Biochemist: How does an antibody grip a surface where a few leucines lie among many charged and polar side chains? Covering the leucines can pay, but polar groups stripped of water need new partners. That is the problem at this site on a bacterial transcriptional regulator of the ArsR family.

The target sequence is: MSIEEMELGADQAVSLLKAMANRHRLIILCCLQGGELSVGELNQKIGLSQSALSQHLALLRRDQLVKTRKEAQTVYYSLRSAEVEAIIATLHNLYCAS

The starting antibody Fv is: VH: DVKLVESGGGLVKPGGSLKLSCAASGFTFSDYYMSWVRQTPEKRLEWVAIIRFDSGATYYSDSVKGRFTISRDNAKNTLYLQMSSLKSEDTAMYYCTRVDKKGVYYYGLHYWGQGTSVTVSS VL: DIQMTQSPASLSASVGETVTITCRASGNINYRLAWYQQKQGKSPQLLVYNADDLADGVPSRFSGSGSGTQYSLKINSLQPEDFGSYYCQHANLFPWTFGGGTKLEIK

Structural biologist: The structures and outcomes here all come from computation, and none has been checked by experiment. Numbering runs sequentially along each chain rather than by an antibody scheme. Each round mutates the best design so far, the incumbent, and is judged against it.

Biochemist: The first round is light R32G, in CDR-L1. What happens?

Structural biologist: The arginine forms a salt bridge with target E83. With glycine, predicted binding is reduced, and the antibody cannot be placed reliably on the target. Losing the charge pair may matter, as may the extra flexibility of the loop.

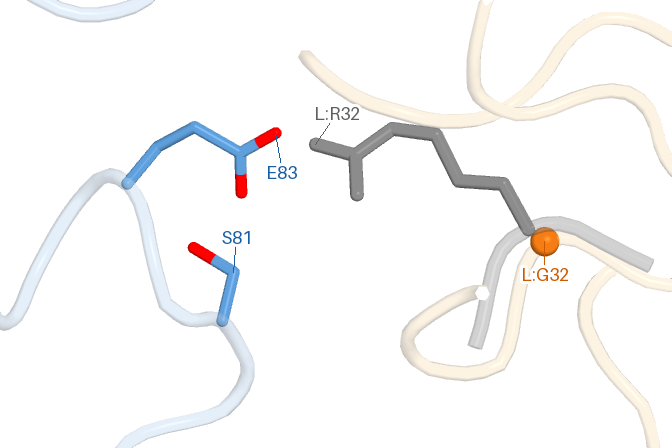
Light R32G is shown near target S81 and E83, with the old side chain in gray, the new residue in orange and target residues in blue. These views use one predicted model apiece and draw its polar contacts as dashes; the discussion ignores those that don't recur across predictions.

Biochemist: What about light Y49H, in the framework?

Structural biologist: That tyrosine has no consistent contact with the target. Predicted binding is essentially unchanged, so the incumbent stays. Histidine finds no partner either, and a salt bridge between light D53 and target R80 disappears at no evident cost.

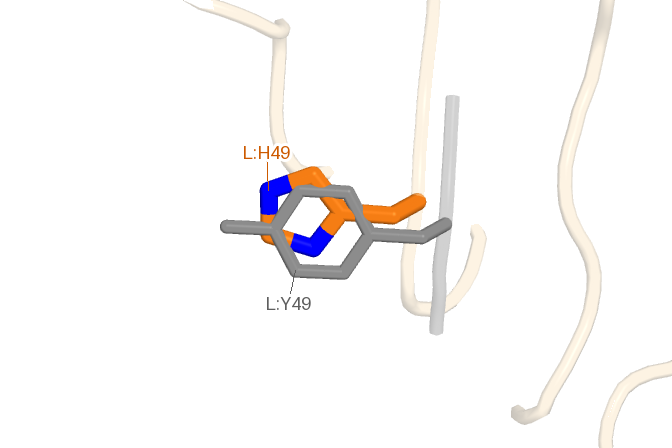
Light Y49H is shown, with no target residue near enough to draw.

Biochemist: And light N50W, in CDR-L2?

Structural biologist: The asparagine hydrogen-bonds to target Q64 and to the backbone of target R80. Tryptophan is predicted to be tolerated, without a gain, and is not kept. It rests against R80, so new packing may roughly repay the lost hydrogen bonds.

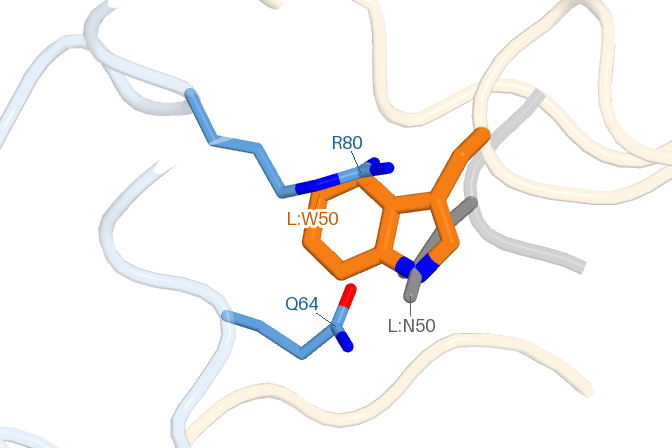
Light N50W is shown with target Q64 and R80.

Biochemist: Heavy G103D puts an acid into CDR-H3. How does it fare?

Structural biologist: The glycine just grazes target R62, D63 and Q64. The mutant is predicted to bind more weakly, and its modelled position is uncertain. Aspartate might be repelled by target D63, or the loop may need a shape that glycine adopts more easily.

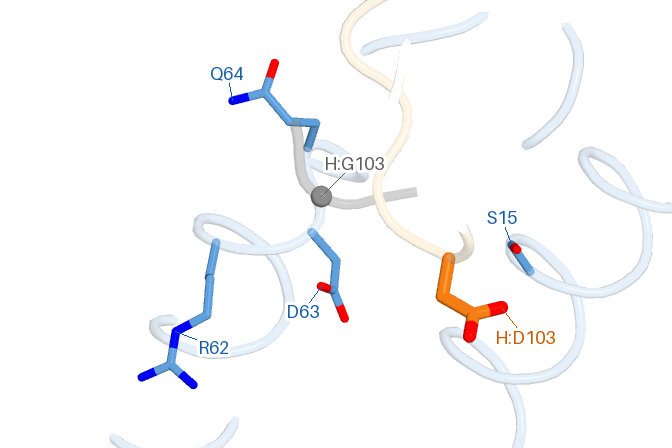
Heavy G103D is laid onto the earlier design's pose, beside target S15, R62, D63 and Q64.

Biochemist: What does heavy G56Y do in CDR-H2?

Structural biologist: This glycine only brushes target E7. Predicted binding is about the same, and the incumbent stands. The tyrosine lies against E7, while heavy Y33 loses its hydrogen bond to target D11, so the two effects may cancel.

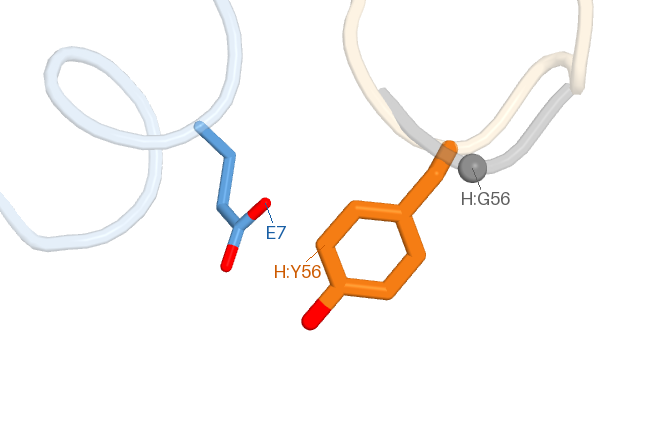
Heavy G56Y is shown with target E7.

Biochemist: How about heavy Y33R, in CDR-H1?

Structural biologist: The tyrosine packs against target L8 and hydrogen-bonds to target D11. Arginine is computed to be unfavorable, and no dependable arrangement of the complex emerges. Despite the acids nearby, a flexible cation seems a poor substitute for a ring that covers a leucine and holds a hydroxyl in place.

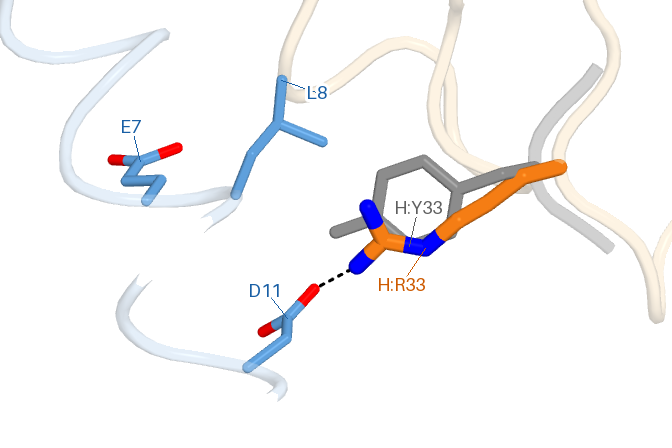
Heavy Y33R is shown with target E7, L8 and D11.

Biochemist: And heavy Y33A, at the same position?

Structural biologist: This takes away the ring on target L8 and the hydroxyl on target D11 without adding charge. Predicted binding is reduced. The structure is too uncertain to read contacts from, but the result suggests that losing the tyrosine is itself costly.

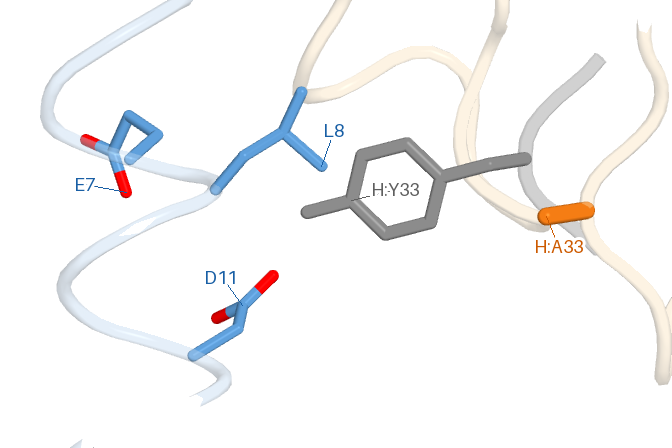
Heavy Y33A is shown with target E7, L8 and D11.

Biochemist: What comes of light R32S?

Structural biologist: Again the residue replaced is the arginine paired with target E83. Serine is predicted to be damaging, and leaves no trustworthy binding geometry. Since serine and glycine both fall short, the missing arginine is a likelier cause than glycine's flexibility.

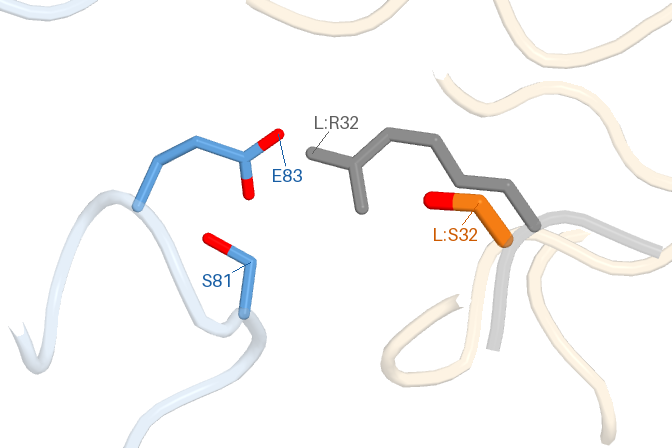
Light R32S is shown with target S81 and E83.

Biochemist: Heavy A57K adds a positive charge to CDR-H2. What is around it?

Structural biologist: The alanine sits against target E4 and E7. The lysine variant is predicted to bind more weakly. It settles into no clear position, so I can only infer that a long side chain fits badly here, whatever attraction the glutamates offer. The starting design is still the incumbent.

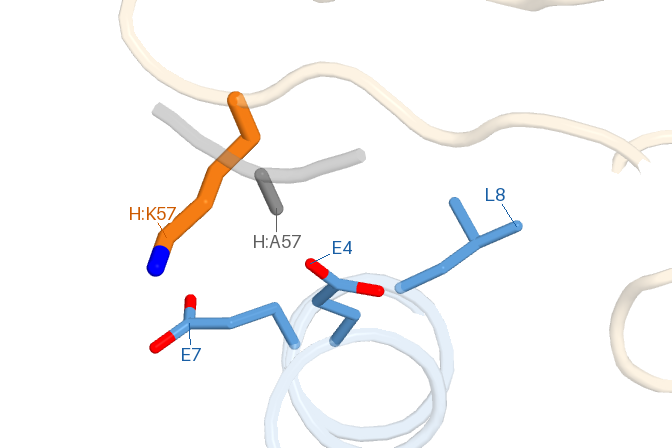
Heavy A57K is shown with target E4, E7 and L8.

Biochemist: What about heavy Y106W, in CDR-H3?

Structural biologist: The tyrosine leans on target Q12. Predicted binding is improved, and this becomes the incumbent. Tryptophan also lies against Q12, perhaps offering a broader surface. Yet heavy V104 loses its backbone hydrogen bond with target D63, and light R32 gives up its salt bridge to target E83 and approaches the like charge of target R80. The contacts do not really explain the gain.

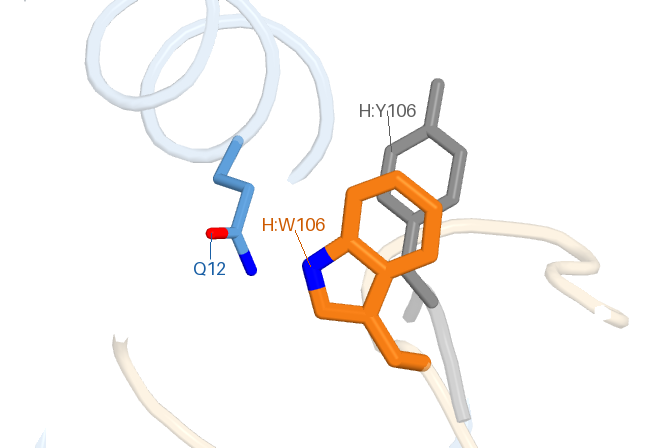
Heavy Y106W is shown with target Q12.

Biochemist: On that background, what does heavy T58F do?

Structural biologist: This CDR-H2 threonine makes only glancing contact with target E4, E5 and L8. Phenylalanine is computed to be favorable and is carried forward with heavy W106. Its ring packs against target E4. Glutamate has nonpolar carbons beneath its charged tip, and covering them may supply the benefit.

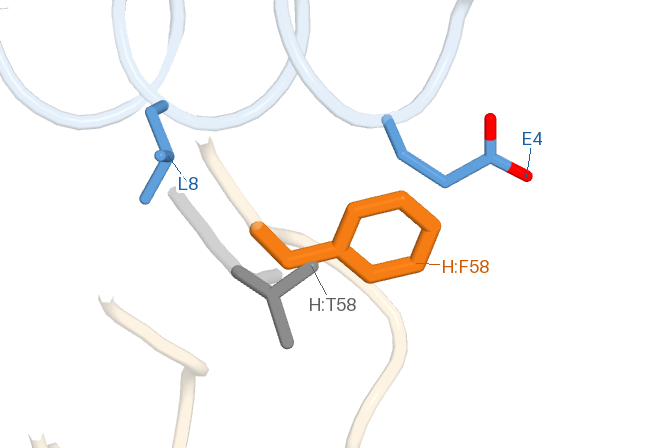
Heavy T58F is shown with target E4 and L8.

Biochemist: And light Y31W, in CDR-L1?

Structural biologist: In the incumbent, the tyrosine rests on target R80. The mutant is predicted to bind much more tightly and becomes the new incumbent. Tryptophan keeps that partner, and its broad, electron-rich ring plausibly suits arginine better.

The surroundings also shift. Light D53 moves its salt bridge from target R80 to target K67, light R32 no longer has its charge close to R80, and heavy V104 gains packing against target L65, while light N30 loses packing against target S81. Some of the benefit may come through this rearrangement.

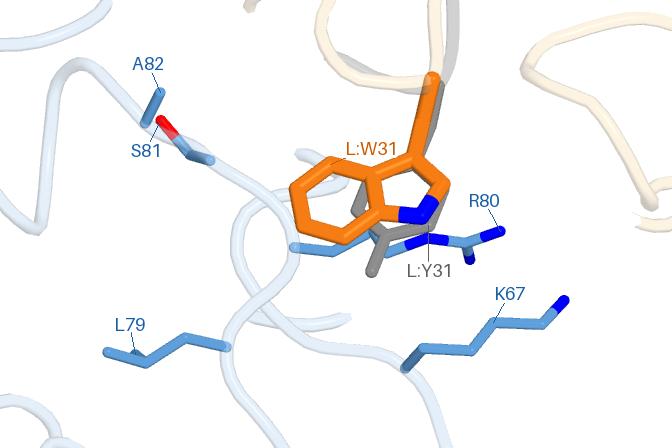
Light Y31W is shown with target K67, L79, R80, S81 and A82.

Biochemist: What happens with light W31L?

Structural biologist: It replaces the indole lying on target R80 with a branched aliphatic group. Predicted binding is greatly reduced, so tryptophan stays. Leucine still touches R80, and heavy W106 gains packing with target Q12. However, hydrogen bonds from heavy K102 to target Q64 and heavy Y105 to target E83 are lost, as is heavy V104's contact with target L65. Hydrophobic contact alone appears insufficient here.

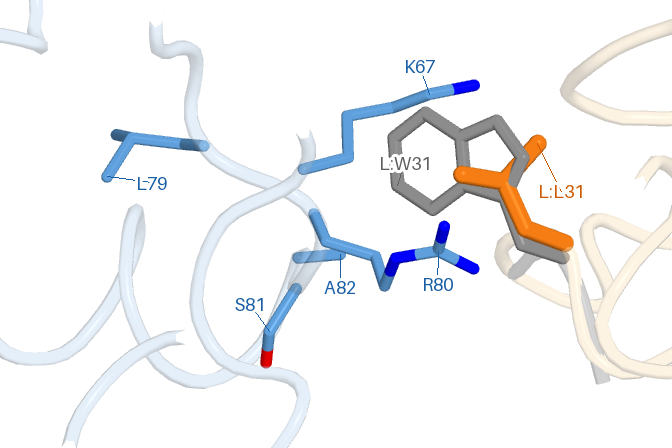
Light W31L is shown with target K67, L79, R80, S81 and A82.

Biochemist: And light W31K?

Structural biologist: The same ring on target R80 gives way to a positive chain. This is predicted to be severely damaging. Lysine makes no lasting target contact, heavy K102 loses its backbone hydrogen bond to target Q64, and heavy Y105 comes away from target E83. Heavy W106 engages target Q12 and light R32 regains its bridge to E83, evidently without compensating. Repulsion may contribute, but tyrosine, leucine and lysine all trailing tryptophan points to a need for a large aromatic face.

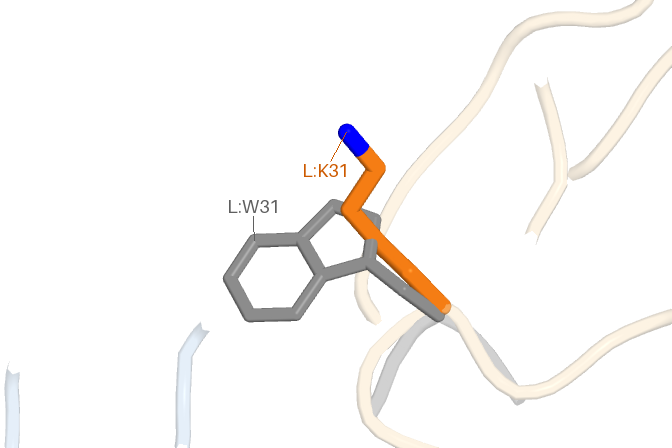
Light W31K is shown with the old binder laid onto the new pose and no target residue near enough to draw.

Biochemist: Light D52N swaps an acid for its amide in CDR-L2. What follows?

Structural biologist: The aspartate forms salt bridges with target K67 and R80. The mutation is computed to be strongly unfavorable. Asparagine merely skims R80, and light R32 loses its hydrogen bond to that residue's backbone. Heavy V104 and Y105 lose packing with target L65 and E83 respectively, though heavy W106 gains some with target Q12. Because the side chain hardly changes in size, the negative charge is probably what matters.

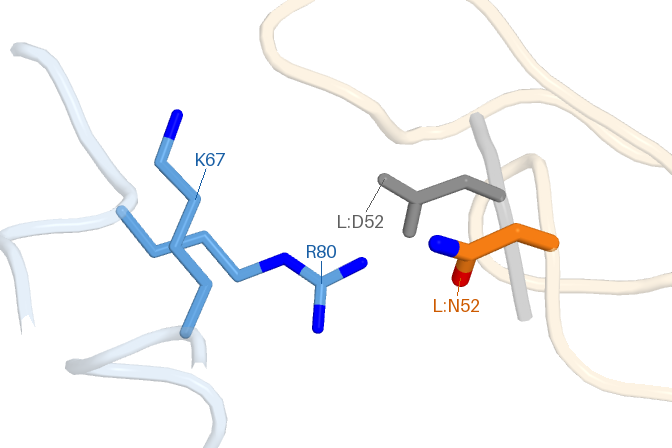
Light D52N is shown with target K67 and R80.

Biochemist: How does heavy Y33D fare?

Structural biologist: The incumbent's tyrosine still covers target L8 and hydrogen-bonds to target D11. With aspartate, the antibody is predicted to bind more weakly. The new residue holds no steady contact, and heavy Y59 leaves L8 while heavy W106 moves against it. Repulsion from D11 is possible, but arginine and alanine also do worse than tyrosine, so loss of its ring and hydroxyl is the simplest shared explanation.

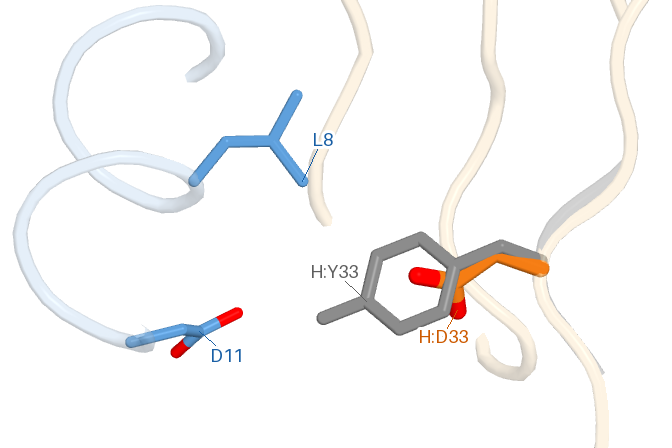
Heavy Y33D is shown with target L8 and D11.

Biochemist: Which design comes out best overall?

Structural biologist: The one carrying heavy T58F, heavy Y106W and light Y31W. It is predicted to bind much more tightly than the start, and its interface is modelled with confidence.

Its sequence is: VH: DVKLVESGGGLVKPGGSLKLSCAASGFTFSDYYMSWVRQTPEKRLEWVAIIRFDSGAFYYSDSVKGRFTISRDNAKNTLYLQMSSLKSEDTAMYYCTRVDKKGVYWYGLHYWGQGTSVTVSS VL: DIQMTQSPASLSASVGETVTITCRASGNINWRLAWYQQKQGKSPQLLVYNADDLADGVPSRFSGSGSGTQYSLKINSLQPEDFGSYYCQHANLFPWTFGGGTKLEIK

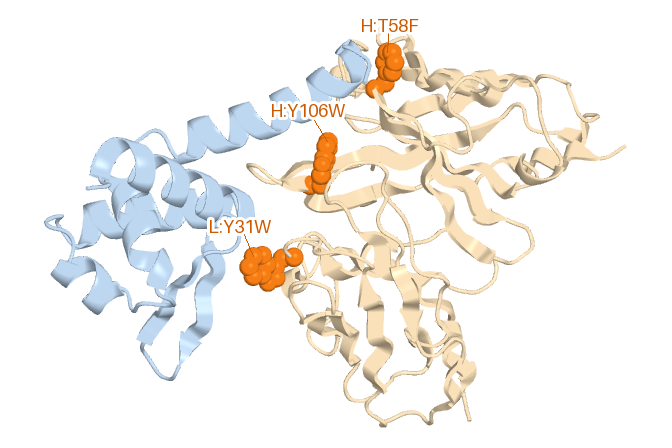
The whole final complex is shown with the target in pale blue, the binder in pale orange and side chains that differ from the start as orange spheres.

Biochemist: So what does this target want from a binder?

Structural biologist: Around target K67 and R80, the predictions favor a large aromatic ring with a negative charge nearby: tryptophan at light 31 and aspartate at light 52. These positions give the largest computed effects.

Along the target's acidic N-terminal helix, they favor tyrosine at heavy 33 to serve both target L8 and D11, small alanine over lysine at heavy 57, and phenylalanine at heavy 58 against target E4. Tryptophan is preferred at heavy 106, although it has no steady target contact in the final model.

Other contacts appear to support the interface but are not probed by mutation. Heavy Y59 and light F94 cover target L8, heavy R52 pairs with target E7 and D11, heavy V104 lies against target L16 and L65, and heavy Y105 hydrogen-bonds to target S81 and E83.

The predictions argue against shrinking light R32, at least in the starting design, and against placing an acid at heavy 103, neutralizing light D52, or giving up the rings at heavy 33 and light 31. Nor do they reward a positive charge at heavy 33 or 57 merely because acids lie close. They favor keeping well-placed charge pairs and adding aromatic surface at selected positions along the target's long polar side chains.